Our target is the probable transcription termination protein NusA from Archaea: MGTIKIDEKLLGYMTQFYALTNVEAKDVAEDDENIFFLVYPRTLRKAIINNGENVKRLKERLGKNIIIVEYSEDLQKFVYNLFYRFGVKEINIERNGDEIRISVGVDPSNKARAIGKNGRNLRTSKEILSRYFNVSSLVVK

Our starting binder is this nanobody: QVQLVESGGGLVQAGGSLRLSCAASGFPVRIAILAWYRQAPGKEREWVAAILGRRGDIKYADSVKGRFTISRDNAKNTVYLQMNSLKPEDTAVYYCYVGITEEYWGQGTQVTVSA

Co-folded model of the target and the binder:
Amino acid sequence: MGTIKIDEKLLGYMTQFYALTNVEAKDVAEDDENIFFLVYPRTLRKAIINNGENVKRLKERLGKNIIIVEYSEDLQKFVYNLFYRFGVKEINIERNGDEIRISVGVDPSNKARAIGKNGRNLRTSKEILSRYFNVSSLVVK
Amino acid sequence: QVQLVESGGGLVQAGGSLRLSCAASGFPVRIAILAWYRQAPGKEREWVAAILGRRGDIKYADSVKGRFTISRDNAKNTVYLQMNSLKPEDTAVYYCYVGITEEYWGQGTQVTVSA
């Protein structure tokens, strides 16, 4: 089972996010380049104010790029939100028993970014989804 | 000024229960990120449980799920950790954590679980 391990650093990220956005993060994830903040439904716009000045200050304070993603109980919408910045063209979800396989089509010009260097973004995105859904495969097409 | 005072630790036999308290002052616990961490001798501090802000979503480490319950009492401005079915592996110093604008840690309270 994919277990979320919230450590001292990740709770600190959530604290700073709340301080600078006045929006509660539902969850947080990190890879080498990015910190992902999951926010509750319909709170994304509230978290980004004054043309993103608060997000710029958060990036300066935390030293990494900040990605804010709206959580959804609807898997298709959650995947859409997670890949929104890459221009989602289609999402295919196949269910086999409890296992879920996901394919995301994005703008061809963004495919490399959607996968990330050495598959980093795809790996982190699958980890995030696996906290909430039994995702066995996530690929970008 | 922010103060956190932990209490409720002690010596207990395996299978027993303890309730830890963290009394907070200088801010309302209702709006904060609240957590318990623990550190066993020779190990790194590890996360145990959390309540995430005003909405109050609760998360647990796998090692304590079903045995520990984190809660808060907004009227008493206090965070609790109810620890049931204690095991010797739960022996550690337990720390209260509060995140609001900055991070604050309590002094720690010792929990010792004998076989």
């Amino acid at each position: 089972m994919g277990t979320i391990k919230i450590d001292e650093k990740l709770l600190g990220y959530m604290t700073q996010f709340y301080a600078l956005t006045n929006v509660e993060a539902k969850d947080v994830a990190e890879d080498d380049e990015n910190i992902f903040f999951l926010v509750y439904p319909r709170t994304l716009r509230k978290a980004i104010i004054n043309n993103g000045e608060n997000v710029k200050r958060l990036k300066e304070r935390l030293g990494k790029n900040i990605i804010i993603v709206e959580y959804s109980e609807d898997l298709q919408k959650f995947v859409y939100n997670l890949f929104y910045r890459f221009g989602v063209k289609e999402i295919n979800i196949e269910r086999n028993g409890d296992e879920i396989r996901i394919s995301v089509g994005v703008d061809p010009s963004n495919k490399a970014r959607a996968i990330g260097k050495n598959g980093r973004n795809l790996r982190t995105s699958k980890e995030i989804l696996s906290r909430y859904f039994n995702v066995s495969s996530l690929v970008v097409k | 000024q922010v103060q956190l005072v932990e209490s409720g630790g002690g010596l207990v036999q395996a299978g027993g229960s303890l309730r830890l308290s963290c009394a907070a002052s200088g801010f309302p616990v209702r709006i904060a990120i609240l957590a318990w961490y623990r550190q066993a001798p020779g190990k790194e501090r590890e996360w145990v449980a959390a309540i995430l802000g005003r909405r109050g979503d609760i998360k647990y480490a796998d090692s304590v799920k079903g045995r520990f319950t984190i809660s808060r009492d907004n009227a008493k401005n206090t965070v609790y950790l109810q620890m049931n079915s204690l095991k010797p592996e739960d022996t550690a110093v337990y720390y209260c954590y509060v995140g609001i604008t900055e991070e604050y840690w309590g002094q720690g309270t010792q929990v010792t679980v004998s076989a």

The site takes in the target's opening stretch, from Thr3 to Ala19, much of it helical, along with Glu24, Lys26, Tyr40, Thr43 and Tyr132. Every structure and binding change we discuss is computed, not measured. Residues are numbered sequentially, not by an antibody scheme. Each variant mutates the best nanobody so far, our template, which at first has no reliable predicted pose.

## Variant 1

Applied to the template, Ile31→Thr in CDR1 with Glu102→Gly in CDR3 is predicted to disfavor binding. One mutation adds polarity and the other removes a charge, but neither design docks convincingly, so contacts offer no explanation.

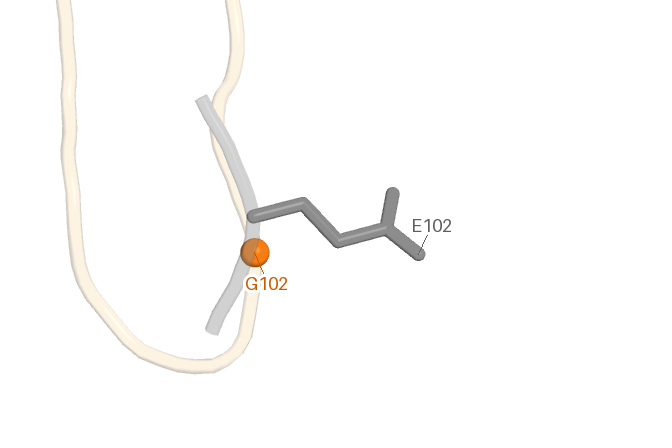
Glu102→Gly, with no target residue near enough to draw; close-ups show old side chains in gray, new ones in orange and target residues in blue. These views use one predicted model apiece and draw its polar contacts as dashes; the text follows the consensus of the predictions, so the two can differ.

## Variant 2

The Leu52→Phe, Gly53→Ser variant shows reduced predicted binding. Both mutations add bulk to CDR2, and Ser53 may limit its flexibility. The pose stays uncertain, so we cannot say what matters.

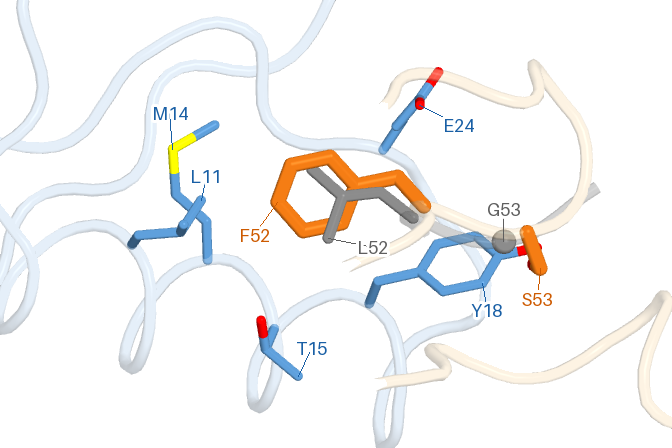
Leu52→Phe and Gly53→Ser near target Leu11, Met14, Tyr18 and Glu24, with the old binder laid onto the new pose.

## Variant 3

With Arg54→Lys in CDR2 and Gly99→Tyr in CDR3, the modelled interaction is weakened. Position 54 stays positive and position 99 gains a ring, yet there are still no dependable contacts to interpret. We keep the starting design.

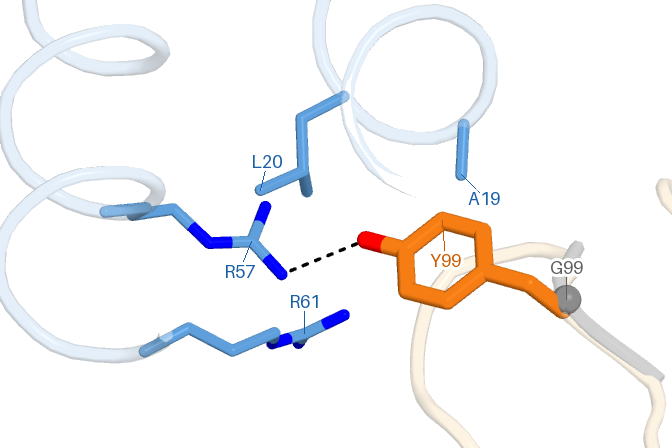
Gly99→Tyr near target Ala19, Leu20, Arg57 and Arg61, with the old binder laid onto the new pose.

## Variant 4

Arg54→Ser with Arg55→Tyr seems to enhance predicted affinity greatly. A defined pose emerges. In CDR2, Ser54 hydrogen-bonds to target Glu24 through both backbone and side chain, while Tyr55 rests against target Glu24 and Tyr40.

You might expect arginines to suit a glutamate, but a compact hydrogen-bond donor beside a flat ring apparently fits better. We cannot divide the credit, and both mutations enter the template.

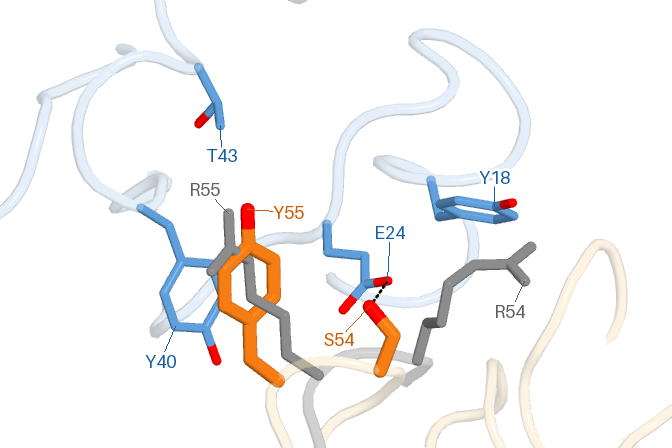
Arg54→Ser and Arg55→Tyr beside target Tyr18, Glu24, Tyr40 and Thr43.

## Variant 5

Against the target, Ser54→Ala with Asp57→Arg makes for a far worse predicted binder. The pose becomes unreliable. Alanine lacks the hydroxyl that bonds to target Glu24. Asp57, also in CDR2, had a salt bridge to target Lys26, plus a hydrogen bond and packing with target Tyr40. Reversing its charge probably invites repulsion, though either mutation could be responsible.

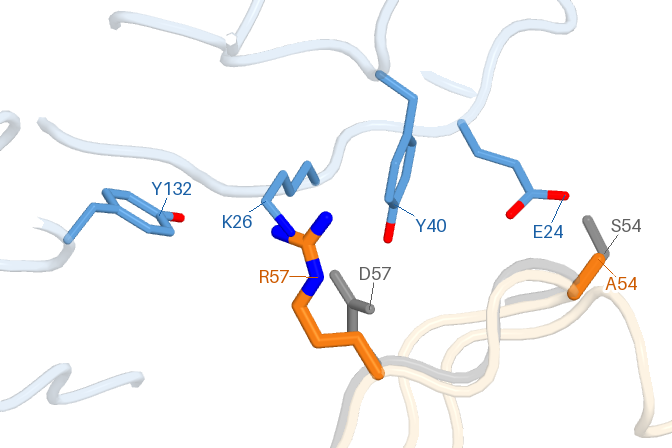
Ser54→Ala and Asp57→Arg near target Glu24, Lys26 and Tyr40, with the variant laid onto the earlier pose.

## Variant 6

Applied to the template, Tyr97→Met with Glu102→Gly favors binding in the prediction. Met97 keeps tyrosine's packing against target Leu11 but gives up its hydrogen bond to target Thr15, which position 102 only grazes either way.

Elsewhere, the binder's Ile100 and Thr101 now reach target Tyr18. Its Tyr37 switches a hydrogen bond from the backbone of target Glu8 to that of Ile6, while its Lys59 leaves Ile6. Perhaps flexible methionine, glycine or both let CDR3 settle along the helix. We carry both forward.

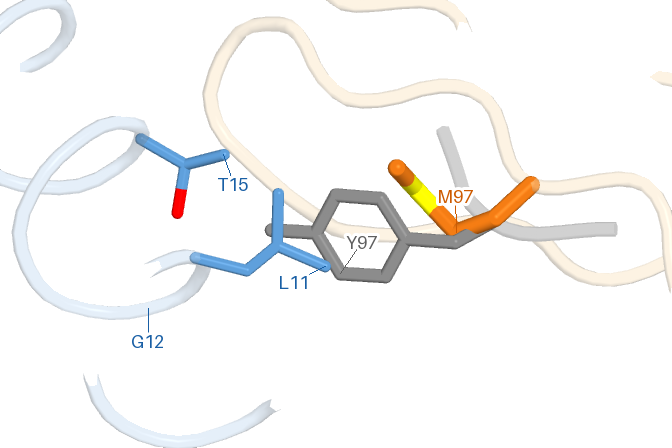
Tyr97→Met beside target Leu11, Gly12 and Thr15.

## Variant 7

The Ile31→Thr, Tyr55→Phe variant shows sharply reduced predicted binding. Phe55 still lies against target Glu24 and Tyr40, and Thr31 brushes Glu24 where isoleucine had no steady contact.

These local changes explain little. Farther away, the binder's Ile100 and Thr101 lose their packing on the target helix. That may outweigh new contacts from binder Lys59 to target Ile6 and from binder Glu103 to the target Gly12 backbone.

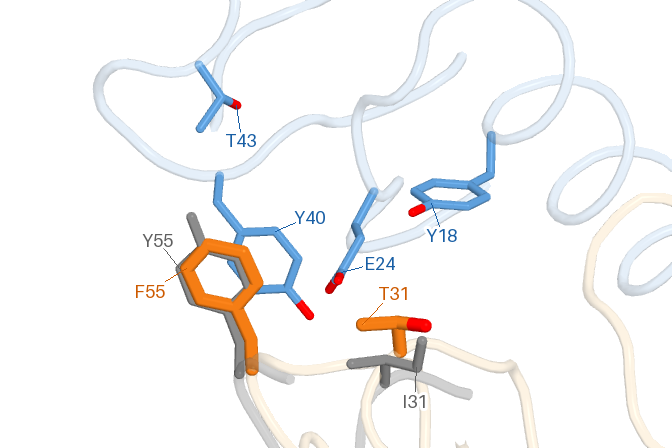
Ile31→Thr and Tyr55→Phe near target Tyr18, Glu24 and Tyr40.

## Variant 8

With Lys59→Arg and Gly102→Asn, the modelled interaction is strengthened. In CDR2, Lys59 lay against target Ile4, whereas Arg59 lies against Ile6 and hydrogen-bonds to the backbone of target Lys26. Arginine's reach and extra donors plausibly offset sitting near that lysine's positive charge.

Asn102, like glycine, only skims target Thr15. The contacts point to Arg59 without isolating its effect, and both mutations join the template.

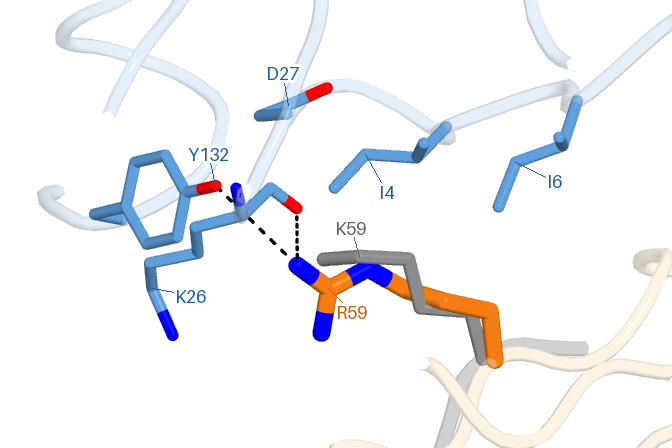
Lys59→Arg beside target Ile4, Ile6 and Lys26.

## Variant 9

Ser54→Asn with Thr101→Ser seems to diminish predicted affinity severely. No trustworthy pose remains. Asparagine may be too large to reproduce serine's bonds to target Glu24, while position 101 loses a methyl group where it packed against target Tyr18 and Ala19.

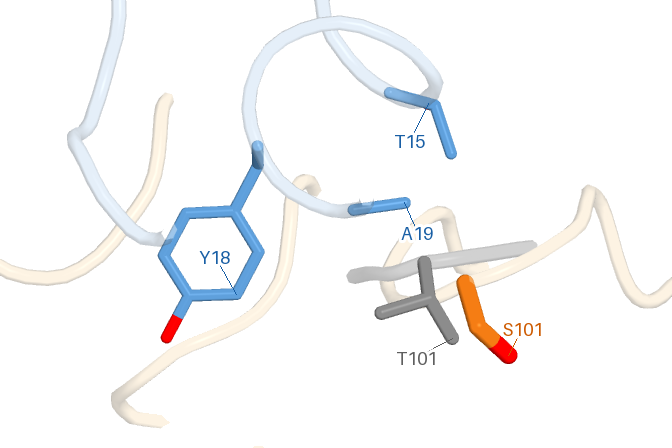
Thr101→Ser near target Thr15, Tyr18 and Ala19.

## Variant 10

Against the target, Ile31→Asn with Ser54→Arg makes for a much poorer predicted binder. Docking is again uncertain. Ile31 had no steady contact to lose, so suspicion falls on position 54, where a long arginine replaces the serine bonded to target Glu24. Opposite charge alone appears insufficient.

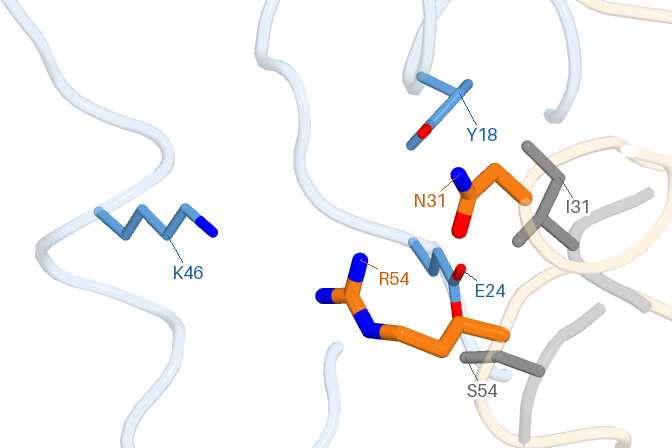
Ile31→Asn and Ser54→Arg near target Tyr18, Glu24 and Lys46.

## Variant 11

Applied to the template, Thr101→Ser with Glu103→Leu is predicted to disfavor binding. Ser101 trades packing on target Tyr18 and Ala19 for a hydrogen bond from its backbone to target Gln16. Leu103 lies against target Glu8, Leu11 and Gly12, where glutamate met Thr15.

The binder's Ile100 also leaves target Tyr18, so the new contacts may not repay the lost grip there. A pose does survive with Ser101, which hints that Asn54 contributed to the collapse in variant 9.

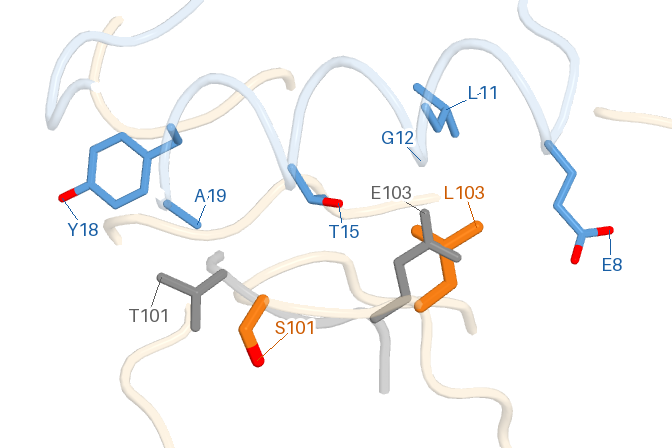
Thr101→Ser and Glu103→Leu near target Glu8, Leu11, Thr15, Tyr18 and Ala19.

## Variant 12

The Tyr55→Arg, Arg59→Lys variant shows greatly reduced predicted binding. Restoring these starting residues removes the ring against target Glu24 and Tyr40 and the arginine bonded to the target Lys26 backbone. The pose loses definition. Since earlier templates docked with Lys59, position 55 is the likelier cause.

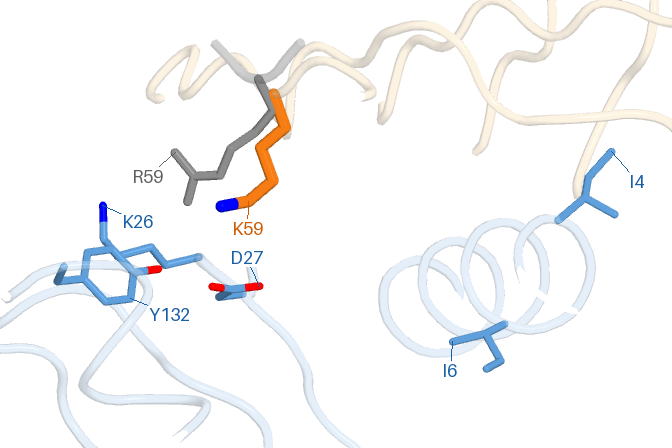
Arg59→Lys near target Ile4, Ile6 and Lys26.

## Variant 13

With Asp57→Asn and Ile100→Phe, the modelled interaction is much weakened. Phe100 still meets target Tyr18. Neutral Asn57, however, exchanges the salt bridge to target Lys26 and the contacts with target Tyr40 for a hydrogen bond to the Lys26 backbone.

The binder's Arg59 and Tyr37 also lose their hydrogen bonds to the target backbone. Aspartate's charge may organize this patch, although Phe100 could share the blame.

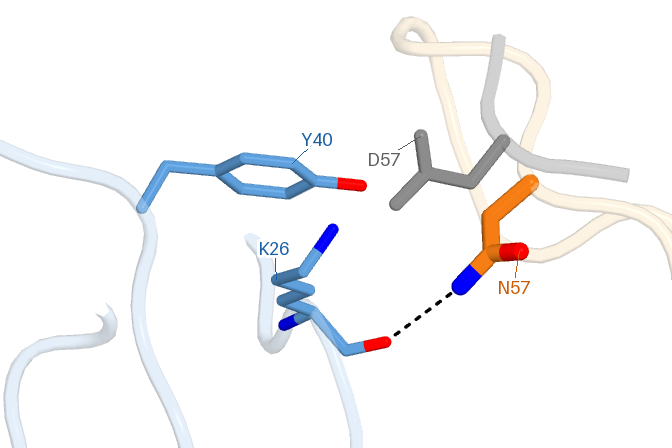
Asp57→Asn beside target Lys26 and Tyr40.

## Variant 14

Tyr55→Lys with Ile100→Pro seems to diminish predicted affinity steeply. The binder no longer docks reliably. Lysine offers no flat face to target Glu24 and Tyr40, and proline may distort CDR3 where isoleucine met target Tyr18.

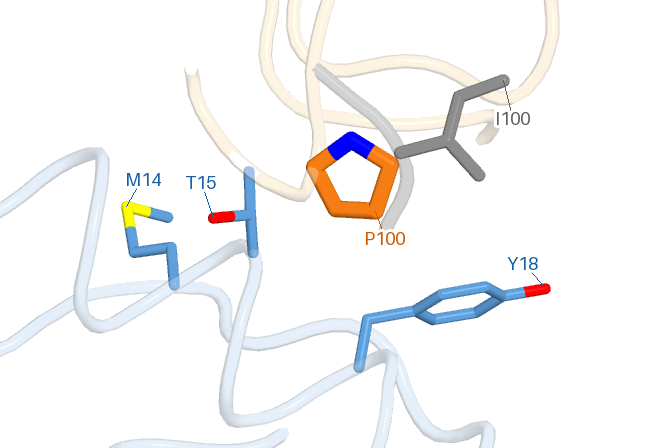
Ile100→Pro near target Met14, Thr15 and Tyr18, with the variant laid onto the earlier pose.

## Variant 15

Against the target, Ser54→Gly with Ile100→Met makes for a far weaker predicted binder. The pose is again in doubt. Glycine has no hydroxyl for target Glu24, so smallness alone may not suffice, and flexible methionine may sit less firmly on target Tyr18 than branched isoleucine.

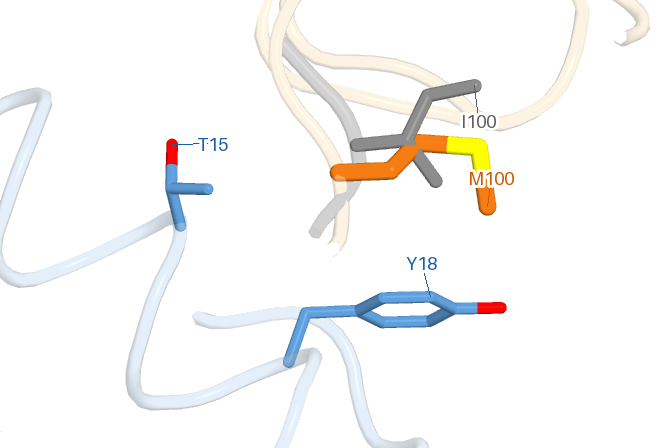
Ile100→Met near target Thr15 and Tyr18.

## What the target wants

The best design is variant 8, which carries Arg54→Ser, Arg55→Tyr, Lys59→Arg, Tyr97→Met and Glu102→Asn. It has a confidently modelled interface and is predicted to bind far better than the start.

Its sequence is: QVQLVESGGGLVQAGGSLRLSCAASGFPVRIAILAWYRQAPGKEREWVAAILGSYGDIRYADSVKGRFTISRDNAKNTVYLQMNSLKPEDTAVYYCMVGITNEYWGQGTQVTVSA

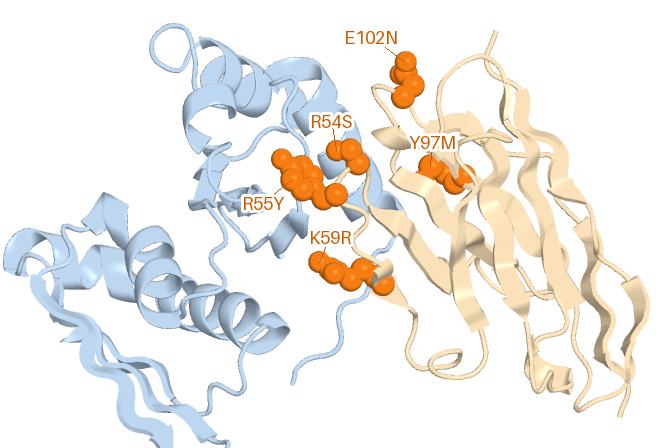
The final complex, with the target pale blue, the binder pale orange and side chains that differ from the start as orange spheres.

Because mutations came in pairs, preferences at single positions are inferences. In CDR2, the predictions favor a small hydroxyl at 54 for target Glu24, tyrosine at 55 against target Glu24 and Tyr40, a negative charge at 57 for target Lys26, and arginine at 59 to reach that lysine's backbone.

Along the target helix, they favor nonpolar packing: binder Met97 on Leu11, and branched Ile100 and Thr101 on Tyr18, with Thr101 also covering Ala19. Binder Glu103 rests on target Thr15, while position 102 contributes little directly.

Unchanged binder residues complete the surface. Ile33 and Leu52 share target Met14, Tyr37 bonds to the target Ile6 backbone, Trp47 covers target Lys5 and Ile6, and Arg45 and Trp105 meet target Glu8 through a salt bridge and packing, respectively.

The predictions argue against replacing Ser54, putting long positive side chains at 55, removing the negative charge at 57, or buying new contacts at the cost of the hold on target Tyr18.